Nanobody design against an MPN domain-containing protein from Erythrobacteraceae

Target sequence: MLAPLSAEPLDLAERLLERFGSIGALIDVSEAELRQCAHPGERWVDVFLAIRQLLRDGIREQVLRTPLGKDRKGMERYLLETMGCLRRERMIAIMADRAGFVISEEIVAEGGEGEIQVSPRALFGRALSLDARRMLIAHNHPSGSAEPSASDISQTRDLVSQAERLGVLVDDHLVVGRREVVSMRERGLM

Starting nanobody (VHH, 125 residues): QVQLVESGGGSVQAGGSLRLSCAASGYTSSIYGMGWFRQAPGKEREGVAALNTDDGNTYYADSVKGRFTVSLDNAKNTVYLQMNSLKPEDTALYYCAALRGWPRDYLETRFYMYWGQGTQVTVSA

In silico complex, binder last:
């Protein structure tokens, strides 16, 4: 016997539409807000969150199968979904071979508010041990702003310079806000 | 810093079972991959079983599929390896390992950043 998402499916649909305006808006709703809409004993929030996580995992798998640079919009959606709402700064590096095929996605730094500090020795040590020849770096701002800081710009330029000496291409540095992604390469900041 | 401590190794006859445990401590909030590796004398360390702690997907070497099960207890920050139908070929030093990220292959040693000291498993004929 399969448990229903709700004992009252029409009532649930009405509550969600009234609160959030559309079904599509549910993708961006926080867990806390979803739980505020649930009556005691309803299990739909846990099921919905599991489905959303499964979709995000599927998107990660597809992004990792696509060579770097071949689907920028797909990469930006992925980064918004996985990093746009983080409460702490996180920097990742997507490591790839010379042809752009992804080897791994690694978390290379995490911090509180303010500056994120990446160890170039650790970053390039990982890249060399994985035989990575390209990387895409990205970090979020917990504020929700995708605007690069002066520190972001300075650190990125230093990383690109060091990568060149090691034969590693930094394809881009993407700054991830709540609803947008800014390319530092497109802005001429690297 | 993440510390990994394995336990549960020992000696058993072929056909028997053992359960390994790996307790993780320290800064574990961004550990998204954990796994079990083994090294027999004179051989290279090889992947046995691993899991993605984010989505729960599991990965197994062909030589252990159907016999070994990896699982995670989030409340205890502990990864388990249930080893059934053990064979003499399973004799090795078993290591727990962890990583911060999502690798292309969860069974390759090069992706793992943190390692335990290992626990010995010996299977007699």

The site centered on a stretch of target strand from Ile103 to Ile107, with Arg90 and Glu110 nearby. It was flanked by one helix carrying Gln53, Asp57, Arg60 and Glu61 and another carrying Arg126 and Leu130. The starting nanobody laid CDR3 along the strand, with CDR1 near the target's Arg90 and Glu110 and CDR2 facing its Asp57 and Arg60. Residues are numbered sequentially along each chain, not by an antibody scheme.

All structures and binding outcomes here were computed, and none was measured. Each round made one substitution in the working design, the best sequence up to that point, and was judged against it.

Round 1. R104H replaced a CDR3 arginine that rested against the target's Ile103 and shared a backbone hydrogen bond with it. Predicted affinity was lower, and arginine was kept. Histidine preserved both contacts and added a hydrogen bond to the backbone of Ile103, so the contacts do not explain the decline.

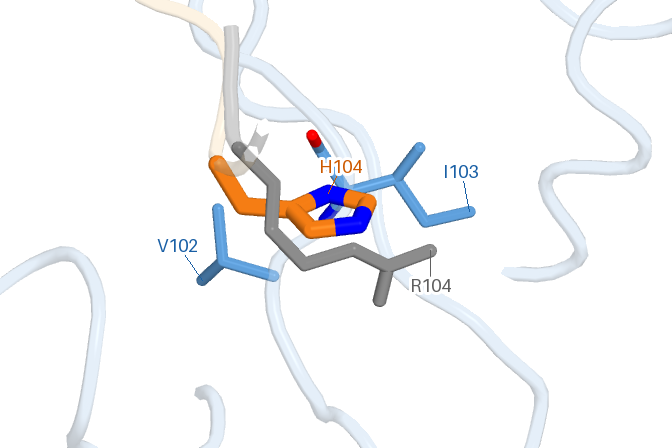
R104H beside the target's Val102 and Ile103, with the old side chain in gray, the new one in orange and target residues in blue. Only one of the repeated predictions is pictured each time, with dashes for its possible hydrogen bonds; the text follows the consensus of the predictions, so the two can differ.

Round 2. R100Y changed another CDR3 arginine, which met the target's Ile107 backbone to backbone. The variant was inferior by the score and was set aside. Tyrosine made the same hydrogen bond and gained nothing further. Arginine's charge or flexibility may have suited the neighborhood of a strand rich in glutamate, though no direct contact showed this.

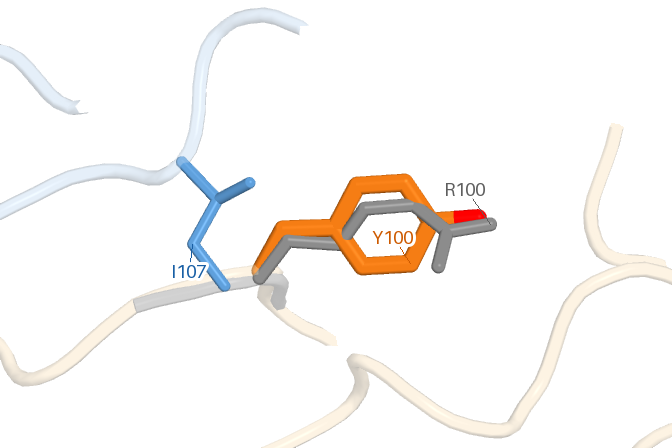
R100Y next to the target's Ile107.

Round 3. Y27T shortened a CDR1 residue that hydrogen-bonded to the target's Arg88 and Glu110. The substitution was predicted to be harmless, but it offered no advantage and tyrosine stayed. Threonine made no lasting contact with the target, which suggests that these peripheral bonds contributed little. Exposed polar groups can often bond to water about as well as to a partner.

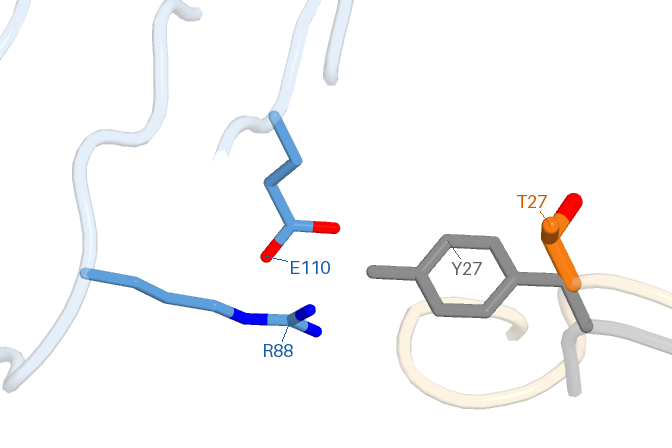
Y27T with the target's Arg88 and Glu110.

Round 4. M113D put an aspartate in CDR3 where methionine lay against the target's Glu106 and Arg126. The modelled interaction got much weaker, and the change was rejected. The nanobody could no longer be placed reliably on the target. Methionine probably covered the nonpolar stems of those two side chains, whereas aspartate would offer little such surface and bring a negative charge near Glu106.

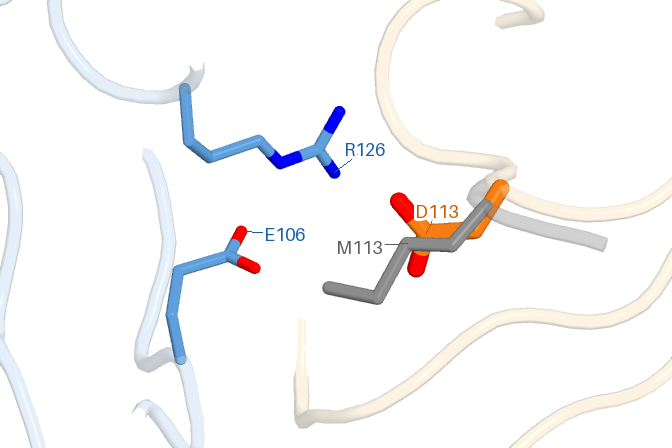
M113D with the target's Glu106 and Arg126.

Round 5. D54W replaced a CDR2 aspartate that formed a salt bridge with the target's Arg60 but also sat near its similarly charged Asp57. This variant was predicted to bind far more weakly and was dropped. Its position on the target was too uncertain for new contacts to be read. Tryptophan may have been too bulky to fit beside the helix, and it could not have kept the salt bridge.

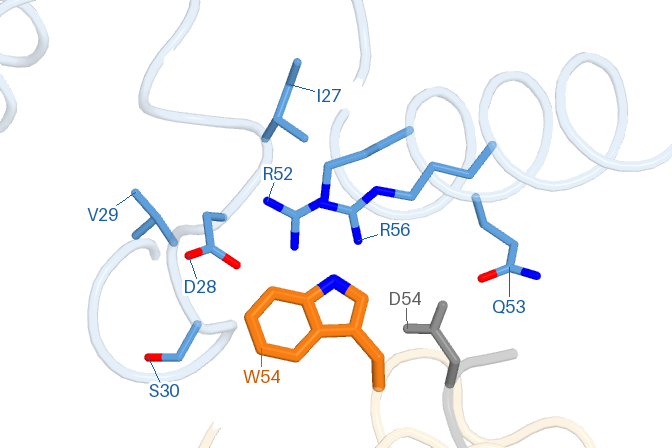
D54W with target residues including Asp28, Arg52, Gln53 and Arg56.

Round 6. R replaced F in the CDR3 substitution F111R, at a site where phenylalanine touched the target's Ile103, Ser104 and Leu130 and made a backbone hydrogen bond to its Arg126. Predicted affinity was far lower, so phenylalanine remained. No dependable binding arrangement emerged. A long, positive side chain was probably ill suited to a partly hydrophobic patch bordered by the target's own arginine.

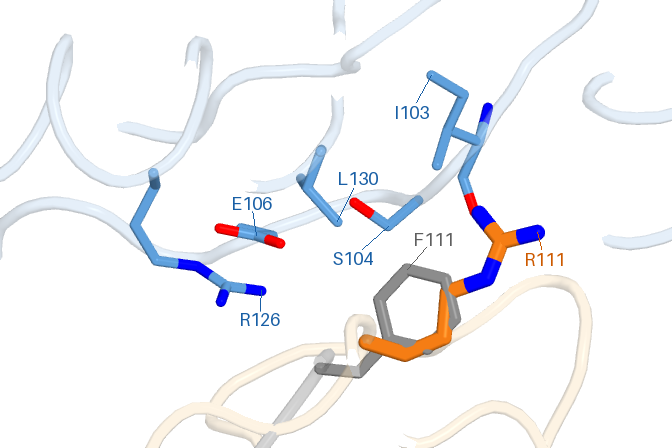
F111R among the target's Ile103, Ser104, Arg126 and Leu130.

Round 7. D55S exchanged a CDR2 aspartate that pressed against the target's Asp57, putting two negative charges close together. The modelled interaction got stronger, and Ser55 entered the working design. Serine still touched Asp57, and relief of the repulsion was the likely benefit. Elsewhere, the binder's Tyr32 came to rest against the target's Arg90, while the binder's Asp54 lost its salt bridge to Arg60, a bond the design could evidently spare.

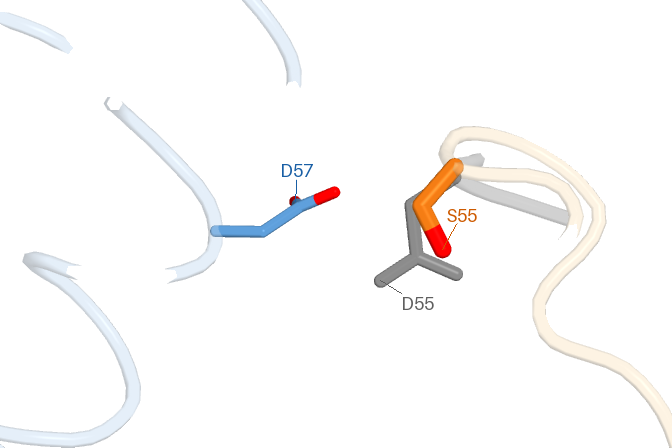
D55S facing the target's Asp57.

Round 8. G101Q added a side chain to a CDR3 glycine that only grazed the target's Glu105, Glu106 and Ile107. The substitution was predicted to be very harmful and was discarded. The model could not settle on a bound position. Because the binder's neighboring Arg100 and Trp102 both bonded to the strand through their backbones, there may have been no room for a side chain between them.

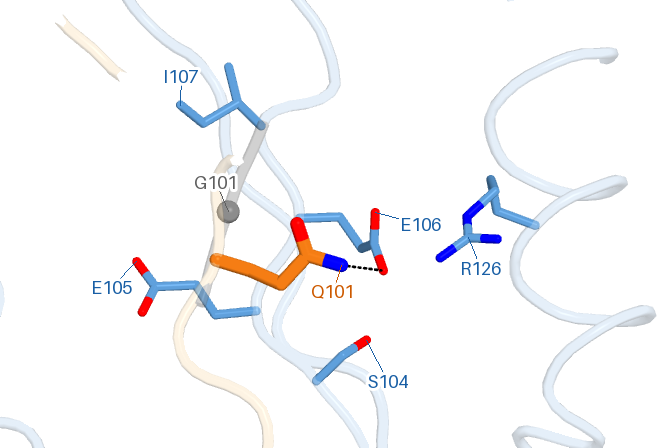
G101Q along the target's Ser104 to Ile107, with its Arg126 also drawn.

Round 9. Y32G removed a CDR1 ring that hydrogen-bonded to the target's Arg90 and leaned on both Arg90 and Ile107. The design was predicted to bind more weakly, and tyrosine was retained. Glycine held no consistent contact with the target. Tyrosine probably suited this spot because it could supply a hydroxyl for the arginine and a flat face for the isoleucine at once.

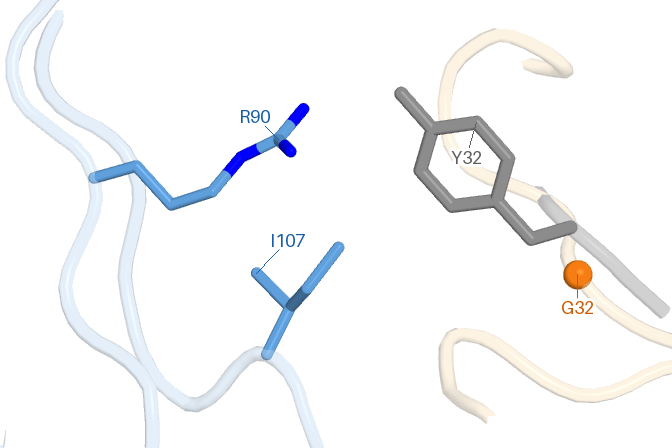
Y32G with the target's Arg90 and Ile107.

Round 10. G101R returned to the glycine that brushed the target's Glu105, Glu106 and Ile107, this time introducing a positive charge. By the score it was far inferior, and glycine stayed. As with glutamine, the predicted placement became unreliable. Even a charge complementary to the nearby glutamates did not help, which pointed to a need for space or for glycine's backbone flexibility.

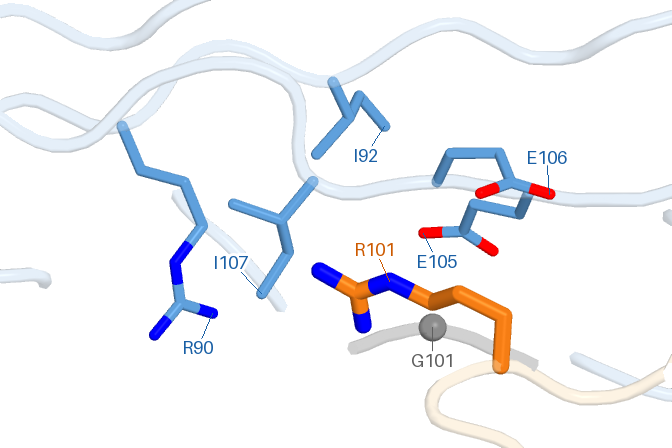
G101R near the target's Arg90, Ile92, Glu105, Glu106 and Ile107.

Round 11. W102E replaced the CDR3 tryptophan that lay against the target's Arg60, Glu105 and Ile107 and paired its backbone with that of Glu105. Predicted affinity was much lower, and the variant went no further. No trustworthy model of the complex resulted. Glutamate might have paired with Arg60, but it gave up a broad ring and put a like charge beside Glu105, and both probably counted against it.

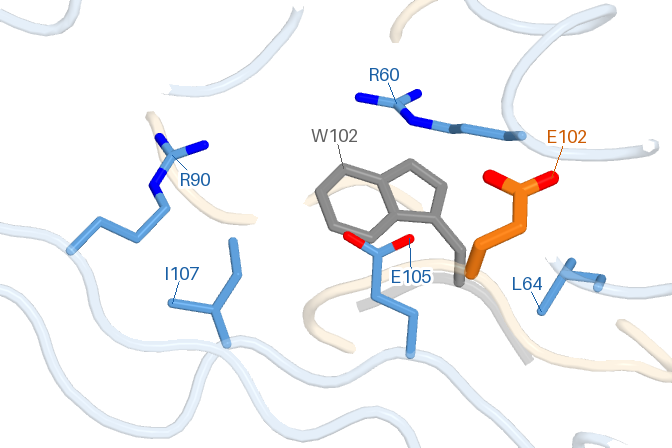
W102E with target residues including Arg60, Glu105 and Ile107.

Round 12. F111L put a smaller aliphatic side chain in place of the ring that touched the target's Ile103, Ser104 and Leu130. This design was predicted to bind more tightly and became the working design. Leucine gave up those contacts and made a backbone hydrogen bond to the target's Arg126, while the binder's Arg110 lost its own bond to Arg126 and its packing against Leu130. Farther away, the binder's Ser30 reached the target's Ile107, Asn52 bonded to the target's Asp57, and Ser55 met the target's Leu54. Removing bulk may have let the whole nanobody seat more favorably.

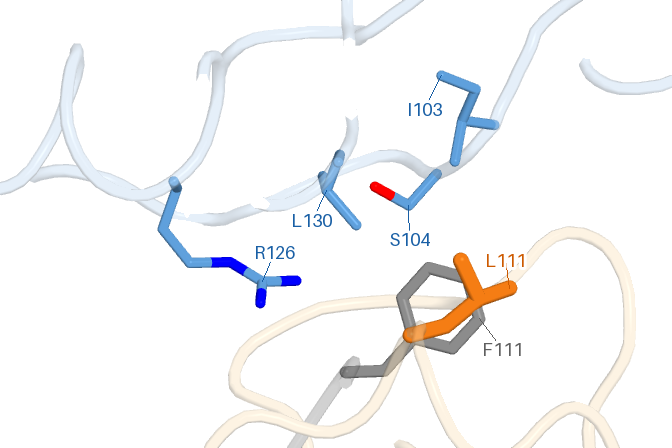
F111L with the target's Ile103, Ser104, Arg126 and Leu130.

Round 13. W102L placed a smaller hydrophobic residue where tryptophan spanned the target's Arg60, Glu105 and Ile107. The modelled interaction got far weaker, so tryptophan was kept. Leucine held the backbone bond to Glu105 and still touched Arg60, but no longer covered Glu105 or Ile107. In CDR2, Asn52, Asp54 and Ser55 lost contacts with the target's Asp57, Gln53 and Leu54, respectively. Together with round 11, this suggested that the ring's breadth was needed to bridge helix and strand.

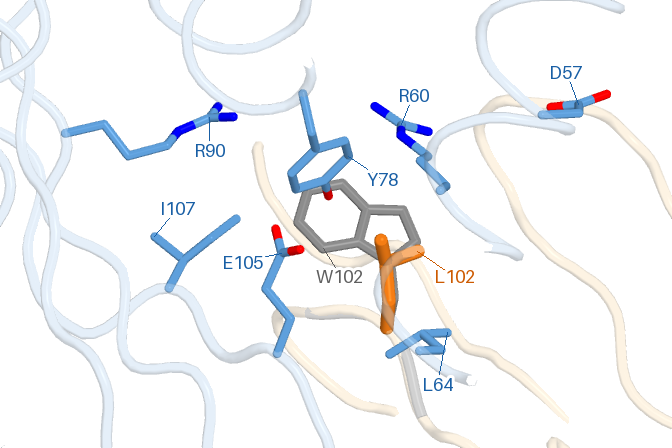
W102L among target residues including Arg60, Leu64, Glu105 and Ile107.

Round 14. R104I revisited the arginine that lay against the target's Ile103 and bonded to its backbone. Predicted affinity was essentially unchanged, and the working design kept arginine. Isoleucine retained both contacts and also reached the target's Leu64. The binder's Arg100 gained packing against the target's Ile107, while Ser55 lost a hydrogen bond to the target's Asp57. A positive charge thus appeared unnecessary here, although histidine had shown that the side chain still mattered.

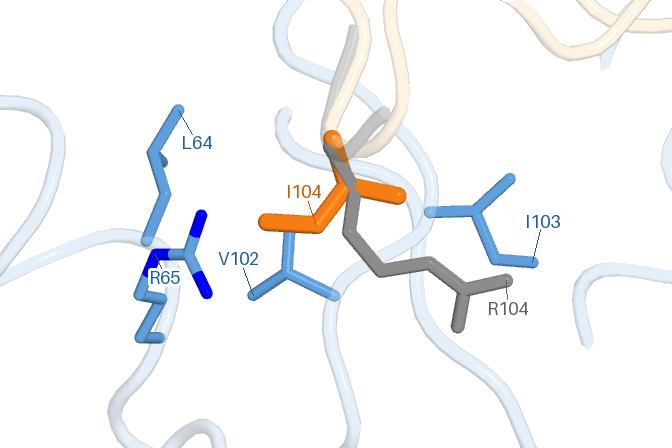
R104I with the target's Leu64, Arg65, Val102 and Ile103.

Round 15. Y106M changed a CDR3 tyrosine that had only slight contact with the target's Asp57. The substitution was predicted to be strongly harmful and was not adopted. Methionine made no persistent target contact, and the same CDR2 contacts with the target's Gln53, Leu54 and Asp57 disappeared as in round 13. The tyrosine may have supported the arrangement of the loops, a role that its direct contacts would not reveal.

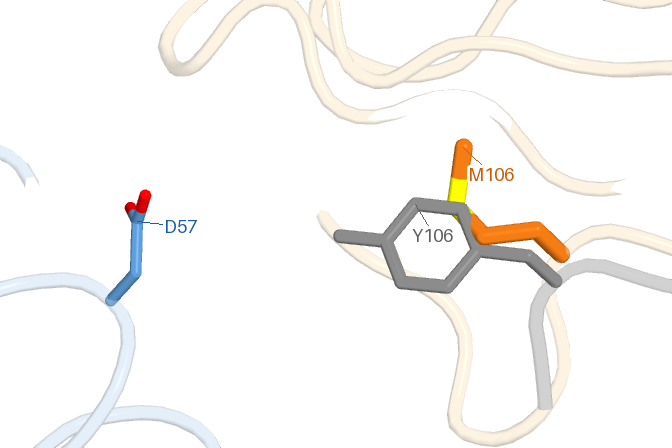
Y106M near the target's Asp57.

Round 16. S30L enlarged a CDR1 serine that sat against the target's Ile107. The result was inferior by the score, and serine remained. Leucine touched both Ile107 and Glu110, but hydrogen bonds were lost from the binder's Tyr27 to Glu110 and from its Tyr32 to the target's Arg90. The extra bulk probably displaced CDR1 at a cost greater than the added packing could repay.

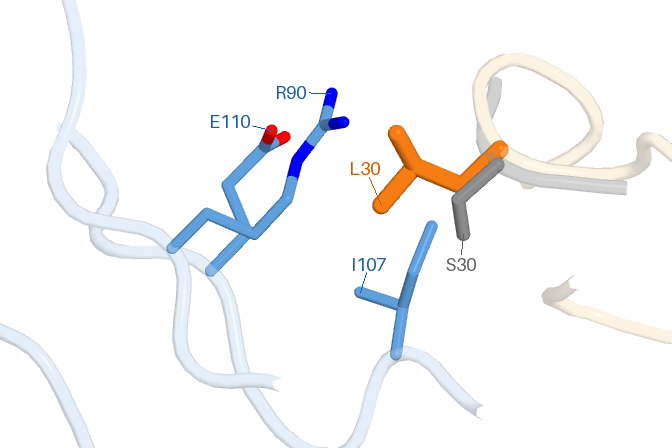
S30L with the target's Arg90, Ile107 and Glu110.

Round 17. L111V shortened the CDR3 leucine whose backbone bonded to the target's Arg126. The substitution was predicted to be helpful and was carried forward. Valine kept that bond. The binder's Arg104 shifted its packing from the target's Ile103 to Val102, and the binder's Tyr27 lost its hydrogen bond to the target's Glu110. These small changes do not fully explain the gain, but the series at this position suggested a preference for a compact, uncharged side chain.

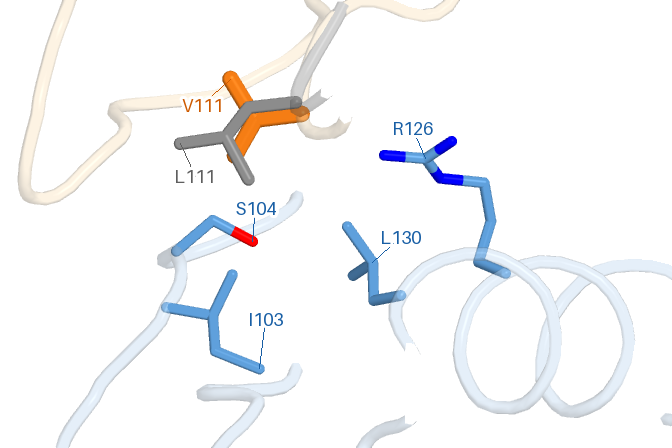
L111V with the target's Ile103, Ser104, Arg126 and Leu130.

The best design overall came from round 17 and differed from the start by D55S and F111V, the latter reached through leucine. It was far superior to the starting nanobody by the score, and its interface was predicted with confidence.

Final sequence: QVQLVESGGGSVQAGGSLRLSCAASGYTSSIYGMGWFRQAPGKEREGVAALNTDSGNTYYADSVKGRFTVSLDNAKNTVYLQMNSLKPEDTALYYCAALRGWPRDYLETRVYMYWGQGTQVTVSA

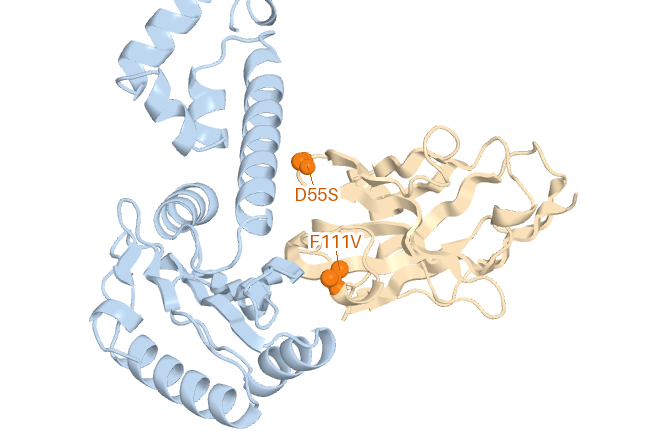
The final complex, with the target in pale blue, the binder in pale orange and the side chains that differ from the start as orange spheres.

For this target, the predictions favored a CDR3 that paired its backbone with the exposed strand, binder positions 100, 102 and 104 meeting the target's Ile107, Glu105 and Ile103. Within that loop they favored glycine at 101, a broad tryptophan at 102, tyrosine at 106 and methionine at 113 against the target's Glu106 and Arg126. Position 111 did best with a small aliphatic residue, its backbone bonded to Arg126. Arginine was preferred to tyrosine at 100, and position 104 accepted arginine or isoleucine.

Around this core, the predictions favored neutral polar CDR2 residues facing the target's Asp57, which in the final model took hydrogen bonds from the binder's Asn52, Ser55 and Asn57. In CDR1 they favored a small serine at 30 and a tyrosine at 32 to engage the target's Arg90 and Ile107, while position 27 tolerated threonine. They disfavored negative charge at binder positions 55, 102 and 113, arginine at 111, histidine at 104, a smaller side chain at 102, and added bulk at 30, 54 or 101.